Engineer: The target is an SRPBCC family protein from an unclassified Aureispira, possibly just one domain of it: MKFHIEIVVDISFDKLLELFENPDNLKKWQPNVISFTPLSGQIGQVGATAEIRYDMIVKKIVMKETILKRNLPHEFVLRYDSDGVNNTVTNNFKEIAPNKTRWIMQNDFKFGGLMKFAALAMKGVFKKQTEMTMERFKKFAEQIAKEEA

The starting design is a 92-residue minibinder: DDDDDFDFKEAFEELRELMEKLLSVDEEEFQEIAVEFFRLLEKIFEKFAKKVEKKKDKGDDKKKKERYRNAAQRLQQAFEVFQAFLFAAGMR

Structure prediction before any mutation:
């Protein structure tokens, strides 16, 4: 199941990257994150892995994050794995004007068995959740930039 | 008994309605409805698993009952992971 979302964040690329790459910020724009725990590799580098725990209210979920590619200034690829389901997230950036950065997030969810058909039926819901999460980052990042100005 | 009275058709219709709401509501309502959606889904799988156990007790084909139980467990596990990825969608 594949989709992408494009938004514009009204900050420079350098500021966006600073805020985006720092795991300490995850809880500030992703409200369900409980913890980020490095597992192996050097933090922030290709091959680094981490455990991310989520509070879904009805259940707590554990995911493994792996950094697959970091091709600055414009590409950051991560893989998320939990219990036979995975998502490859490709983040692409372009500074389109001073203090305006275009962010494109591509998602490639792979579900096992019959769940791949249910996932296709719910693609709109996954896309909407992704868009809302990206808008939370936009609000967070623009607020920080405004406070620092 | 609650298990014998559970209407799967009505429950799936409620699930479909909740999915449609998820596509139309704002962020705050989305989180509330998503919780309701997954609680209903969990209840459906719980009732399905109990129904499979009752068929086992009636002495029907053991291989068929095992296939139903395995399918129900796999589907429940897949939906739990699906929920996780839904709430984690848009991770960096």
């Amino acid at each position: 199941m594949k989709f992408h979302i494009e938004i514009v964040v009204d900050i420079s690329f350098d500021k966006l990257l600073e805020l985006f790459e720092n795991p300490d910020n995850l809880k500030k724009w992703q409200p369900n994150v409980i913890s980020f725990t490095p597992l192996s590799g050097q933090i922030g580098q290709v091959g680094a892995t981490a455990e991310i725990r989520y509070d879904m209210i009805v259940k707590k979920i554990v995911m493994k994050e792996t950094i697959l590619k970091r091709n600055l200034p414009h590409e950051f690829v991560l893989r998320y794995d939990s219990d036979g389901v995975n998502n490859t997230v490709t983040n692409n950036f372009k500074e389109i004007a001073p203090n305006k950065t275009r962010w494109i997030m591509q998602n490639d969810f792979k579900f096992g068995g019959l769940m791949k058909f249910a996932a296709l039926a719910m693609k709109g819901v996954f896309k909407k959740q992704t868009e809302m999460t990206m808008e939370r980052f936009k609000k967070f990042a623009e607020q920080i930039a405004k406070e620092e100005a | 008994d609650d298990d014998d009275d559970f209407d799967f058709k009505e429950a799936f219709e409620e699930l479909r309605e909740l999915m449609e709401k998820l596509l139309s509501v704002d962020e705050e309502e989305f989180q509330e409805i998503a919780v309701e959606f997954f609680r209903l889904l969990e209840k459906i799988f719980e009732k399905f698993a109990k129904k499979v156990e009752k068929k086992k007790d009636k002495g029907d084909d053991k291989k068929k009952k095992e296939r139903y139980r395995n399918a129900a467990q796999r589907l429940q596990q897949a939906f739990e992971v699906f929920q996780a990825f839904l709430f984690a969608a848009g991770m960096r």

Where does it sit?

Analyst: Its third helix and tail lie against target strands carrying Y54, M63 and F109, while its first two helices meet the helical stretch around target M122, V125 and K128. The site is largely hydrophobic, with charged residues such as E65 and R136. All structures and binding outcomes here are computed, and none has been tested experimentally.

Engineer: What does F82→V/A88→M/R92→L do, in helix 3 and the tail?

Analyst: Predicted binding is reduced, and no reliable pose emerges. Binder F82 had nestled among target F111, M115, M122 and F126, and R92 had paired with target E65. Valine is smaller and leucine uncharged, so either could hurt, as could added bulk at 88.

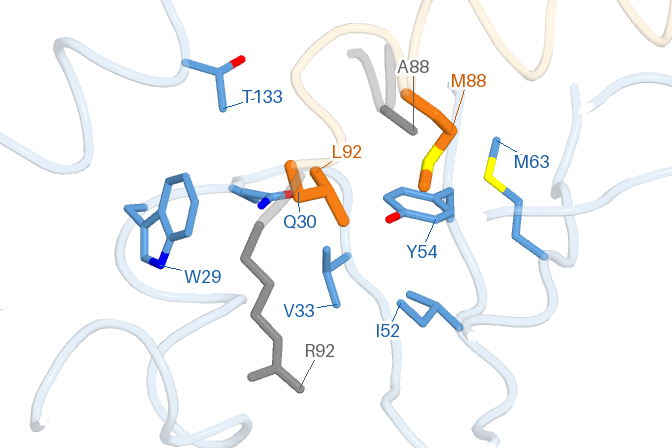
R92→L and A88→M overlaid on the earlier pose near target W29, Y54 and M63, with old side chains gray, new ones orange and target residues blue. Throughout, dashed lines are the polar contacts of just the one model drawn; some don't hold up in repeat predictions, and the text doesn't count them.

Engineer: And L22→K/F87→M/G90→S?

Analyst: The predicted effect is strongly negative, with no dependable pose. Lysine puts a charge where binder L22 touched nonpolar target V125, and methionine removes a ring from beside target M56. Their shares, and serine's, cannot be separated.

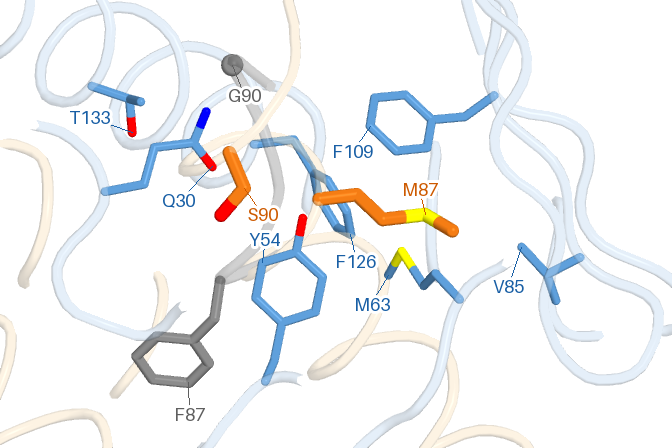
F87→M and G90→S superimposed on the earlier pose near target Y54, M63 and T133.

Engineer: How does F30→L/Q83→H/F87→Y fare?

Analyst: It is predicted to weaken binding, and its placement is uncertain. Binder F30, in helix 2, had covered target V125, K128, Q129 and M132, a surface leucine may span less well. Binder Q83 had only grazed the target, and 87 gains a hydroxyl of unclear effect.

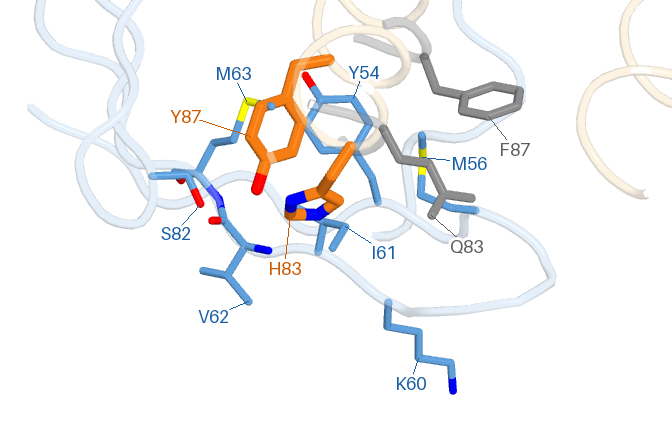
F87→Y and Q83→H overlaid on the earlier pose beside target Y54, M56 and I61.

Engineer: What about L22→F/S24→Y/R92→L?

Analyst: Predicted binding is reduced, again without a trustworthy pose. Helix 1 acquires bulky rings near target V125 and K128. Leucine at 92 can reproduce neither arginine's salt bridge to target E65 nor its side-chain hydrogen bonding, a plausible cost.

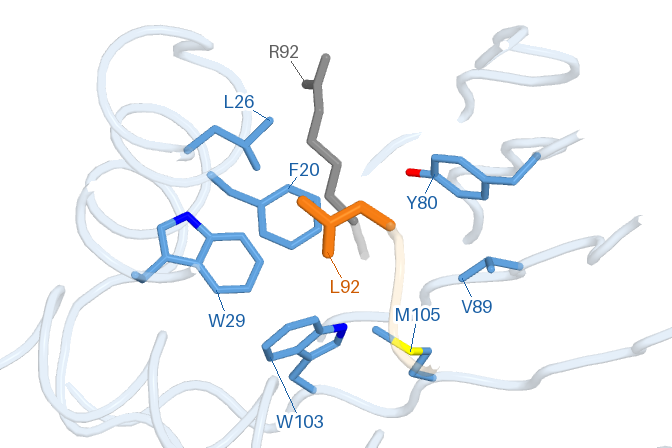
R92→L among target F20, L26, W29 and Y80.

Engineer: What happens with A78→Q, in helix 3?

Analyst: Predicted binding is improved, making this the running best. Like alanine, glutamine rests against target M115, and binder R92 now also reaches target L78. The longer side chain may fit better, though the contacts barely explain the gain.

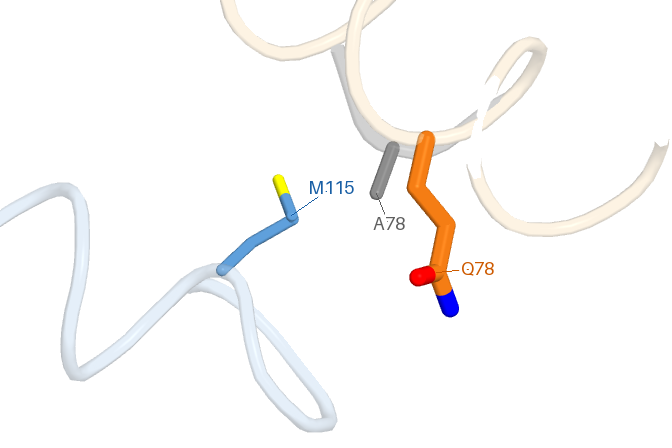
A78→Q beside target M115.

Engineer: Keeping Q78, what does L22→I/F79→W/F87→L give?

Analyst: A negative predicted effect. Binder I22 keeps target V125 but loses the backbone hydrogen bond to K128. The larger W79 only brushes target M115, and L87 retains target M56 while dropping the backbone bond to Q129. Staying hydrophobic seems insufficient when shapes change.

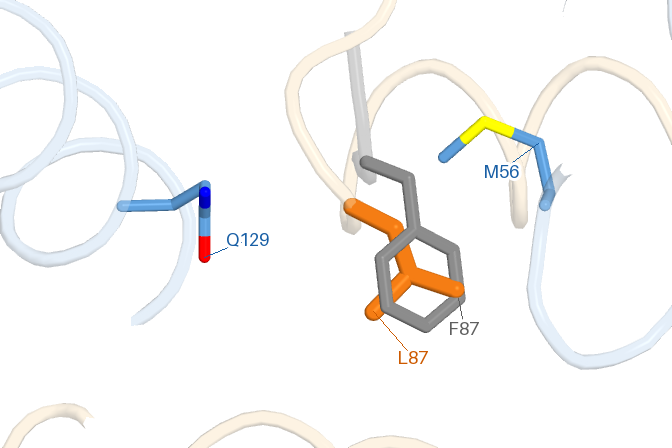
F87→L with target M56 and Q129.

Engineer: And F82→M/F85→V/M91→G?

Analyst: Predicted binding is sharply reduced, and the pose moves. Binder F85 had spread across the target strands, including M63, Y80 and F109, whereas valine reaches only N87 and F109. Binder M82 leaves target M115 and M122, and G91 gives up target Y54 and Y80. Removing so much bulk probably unseats helix 3.

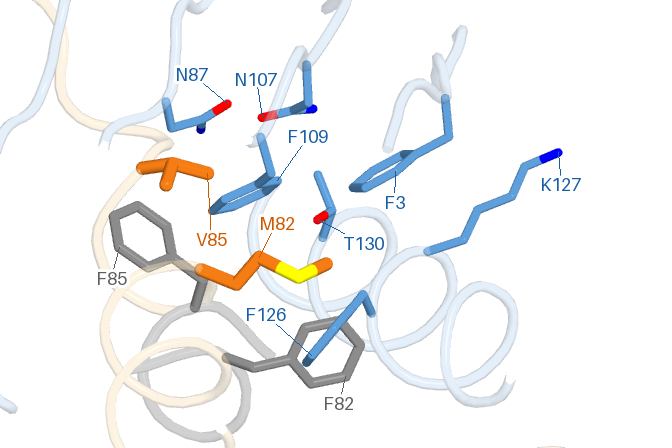
F85→V and F82→M near target N87, F109 and F126, with the old binder overlaid on the new pose.

Engineer: How about F30→R/A84→K/R92→V?

Analyst: This candidate is predicted to weaken binding. Binder K84 gains a salt bridge to target D83, but V92 loses the one to E65, and R30 keeps only target M132. Backbone bonds to target K128 also vanish. The new charge pair apparently cannot offset these losses.

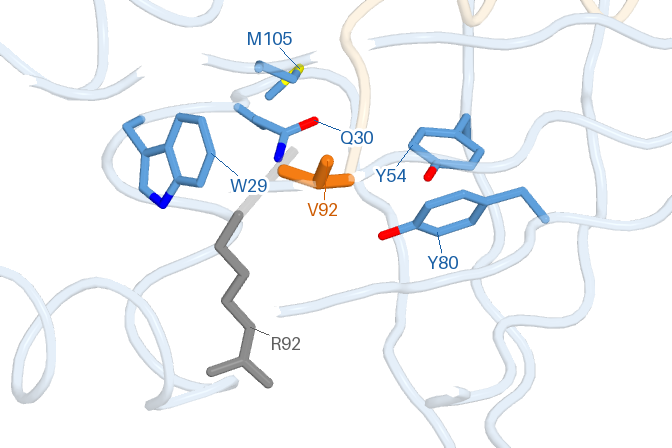
R92→V near target W29, Q30 and Y80, with the old binder superimposed on the new pose.

Engineer: What comes of V25→F/E27→L/G90→S?

Analyst: Predicted binding is greatly reduced, with no credible pose. Leucine cannot form binder E27's salt bridge to target R136. Phenylalanine may disturb the loop that hydrogen-bonds to target K128, and serine may crowd the tail.

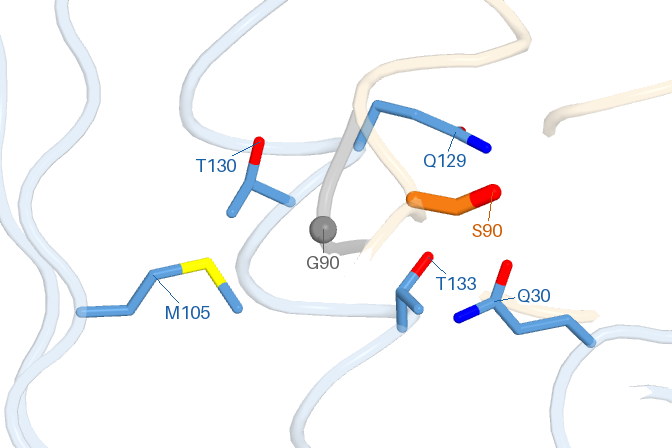
G90→S near target Q30, Q129 and T133.

Engineer: And S24→A/F30→D/G90→E?

Analyst: The predicted effect is heavily negative, and no pose is convincing. Aspartate replaces the ring against target V125 and M132 with a short, charged group, and glutamate adds bulk and charge to the tail. Both seem likelier causes than binder S24, which hardly met the target.

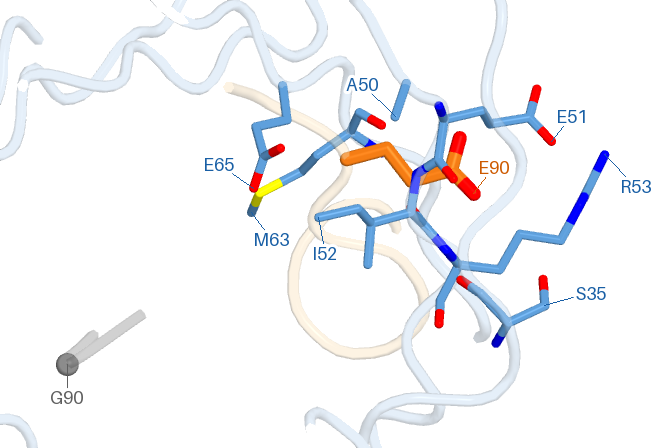
G90→E overlaid on the earlier pose near target I52, M63 and E65.

Engineer: What does D26→G/F30→Y/L75→D do?

Analyst: It is predicted to strengthen binding and becomes the running best. Binder Y30 keeps a ring against target K128 and M132 and adds a hydrogen bond to Q129, suiting this partly polar patch. Binder G26 and D75 make no lasting target contact, while L41 and F45 pick up target M122 and M115. Tyrosine is an appealing explanation, but its effect is not isolated.

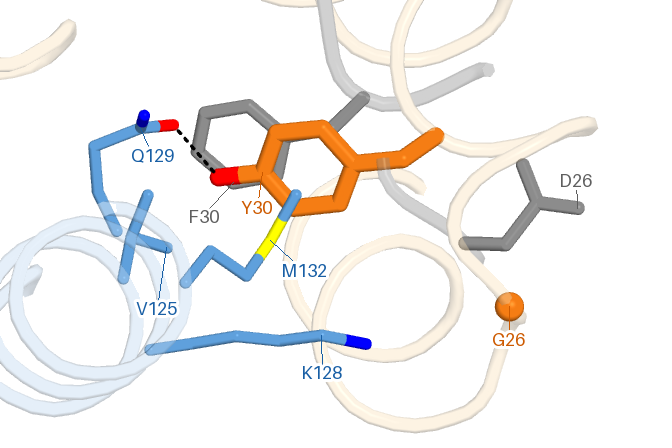
F30→Y and D26→G with target V125, K128, Q129 and M132.

Engineer: Carrying those forward, how does F79→L/F85→M/G90→A fare?

Analyst: Predicted binding is reduced. Binder L79 still touches target M115, but M85 loses target Y80 and N87. Binder G90's backbone had bonded to target Y54 and N87; alanine bonds to Q30 instead, suggesting that even a methyl group may redirect the tail.

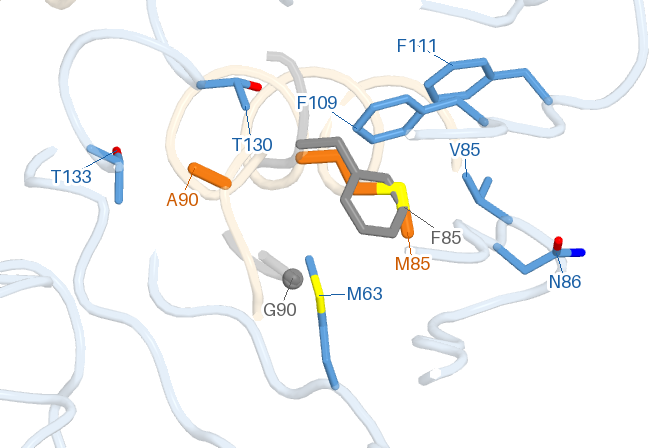
F85→M and G90→A near target M63, F109, F111 and T133.

Engineer: And L22→H/Q77→M/L86→V?

Analyst: The predicted effect is large and negative, with a displaced pose. The shorter binder V86 no longer reaches target M122, M77 leaves target D83, and H22 trades its backbone bond to target K128 for contact with M132. Helix 1 slips from target G124 and V125, perhaps the main cost.

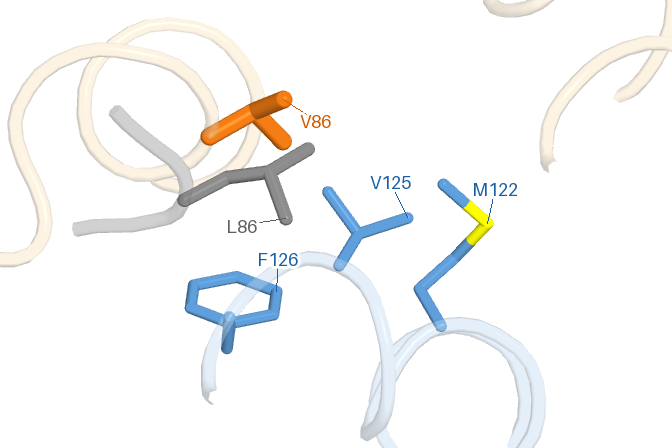
L86→V beside target M122, V125 and F126.

Engineer: What about L23→V/A88→G/M91→G?

Analyst: Predicted binding is improved, giving a new running best. Binder V23 still meets target G124 and V125. G88 gives up most contact with target Q129, and G91 sheds packing on target M105, T130 and T133 but keeps its backbone bond to Q30. Binder R92 gains target W29 and L78, so a suppler tail may seat it better. M91→G also appeared in a much weaker prediction, so context probably matters.

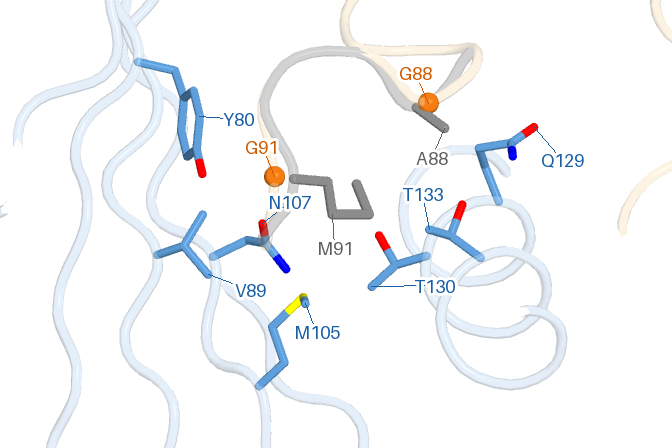
M91→G and A88→G near target M105, Q129, T130 and T133.

Engineer: On that background, what does F82→M do?

Analyst: It is predicted to weaken binding. Methionine retains target F111, M115, A119 and M122 but loses A118 and F126, and binder Y30's bond to target Q129 disappears. This lone mutation isolates position 82: a flexible chain seems to fill the pocket less well than a ring.

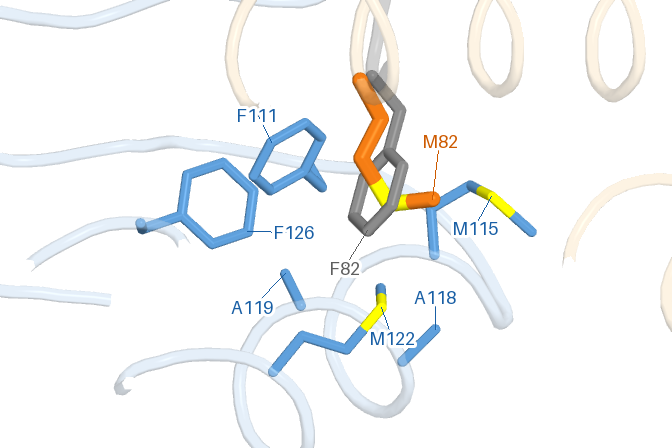
F82→M among target F111, M115, A118, M122 and F126.

Engineer: And M19→F/F85→A/R92→A?

Analyst: Predicted binding is severely reduced, leaving no reliable pose. The alanines strip away both the ring against the target strands and the arginine linking target F20, W29 and E65. Binder F19 might also fit poorly against target M122 and V125.

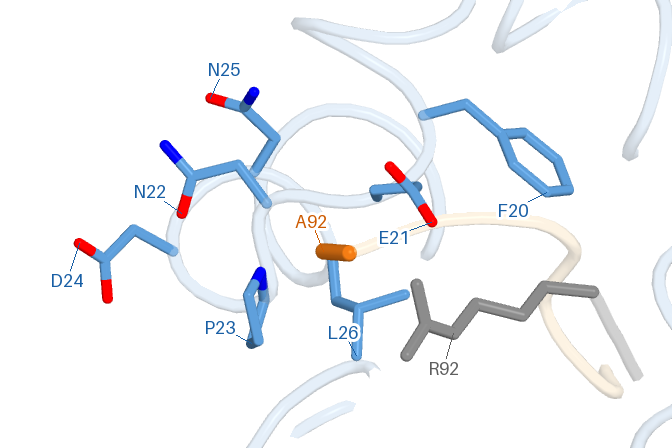
R92→A overlaid on the earlier pose near target F20, E21 and L26.

Engineer: How does D4→S/Q77→K/F85→I come out?

Analyst: Its predicted effect is negative. Binder position 4 stays clear of the target, and K77 still touches target D83. Binder I85 gains target F126 but loses V85, N86 and N87, suggesting that a branched chain covers the strands less well. Binder E27's salt bridge to target K139 also goes.

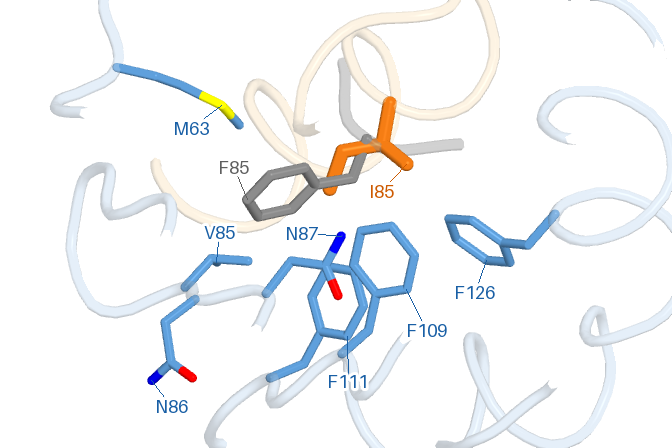
F85→I with target M63, V85, N86, N87 and F126.

Engineer: What about F38→I/F82→M/A89→P?

Analyst: Predicted binding is reduced. Binder I38, in helix 2, loses target I57 and V58, while the rigid P89 leaves target Y54, M56 and M63 for Q30 and T133. Binder M82 keeps most of its neighbours, but that mutation was already unfavorable alone.

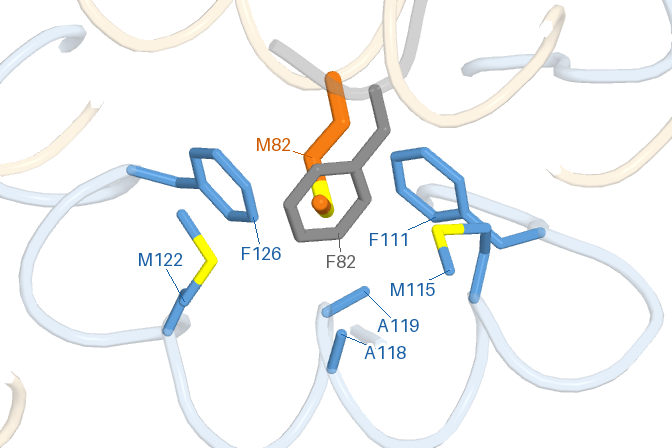
F82→M surrounded by target F111, M115, A119, M122 and F126.

Engineer: Which design is best overall?

Analyst: The one carrying L23→V/D26→G/F30→Y/L75→D/A78→Q/A88→G/M91→G. Its predicted binding is greatly improved over the start, with a confidently modelled interface: DDDDDFDFKEAFEELRELMEKLVSVGEEEYQEIAVEFFRLLEKIFEKFAKKVEKKKDKGDDKKKKERYRNAAQRDQQQFEVFQAFLFGAGGR

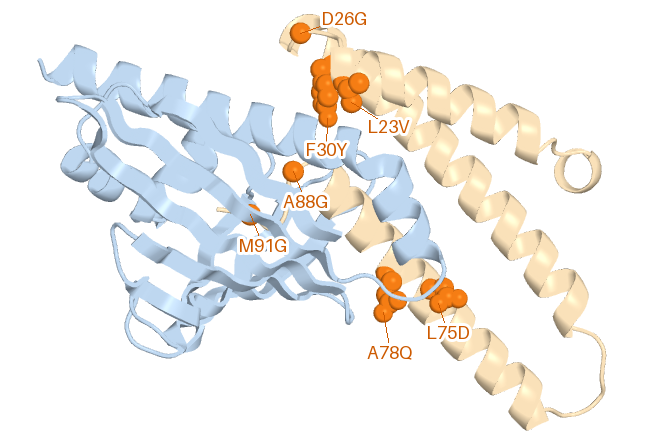
The whole final complex, with the target pale blue, the binder pale orange and side chains that differ from the start as orange spheres.

Engineer: So what does this target want from a binder?

Analyst: The predictions favor phenylalanine at binder 82, between target F111, M115, M122 and F126, and at 85, against the strands. Binder M19, L22, V23 and L86 supply nonpolar packing around target V125, and F38 covers target I57 and V58.

They also favor matched polar groups: binder R92 for target E65, with its long chain against F20 and W29, E27 for target R136 and K139, and Y30 for target Q129. Glutamine at binder 78 ends up bonding to target D83's backbone. The tail does best small and flexible, with A89 and glycines at 88, 90 and 91.

They argue against losing the rings at binder 82 and 85, replacing R92 or L22, putting charge at 30, or adding a side chain at 90. Only A78→Q and F82→M appear alone, so the other preferences are inferred from combined mutations.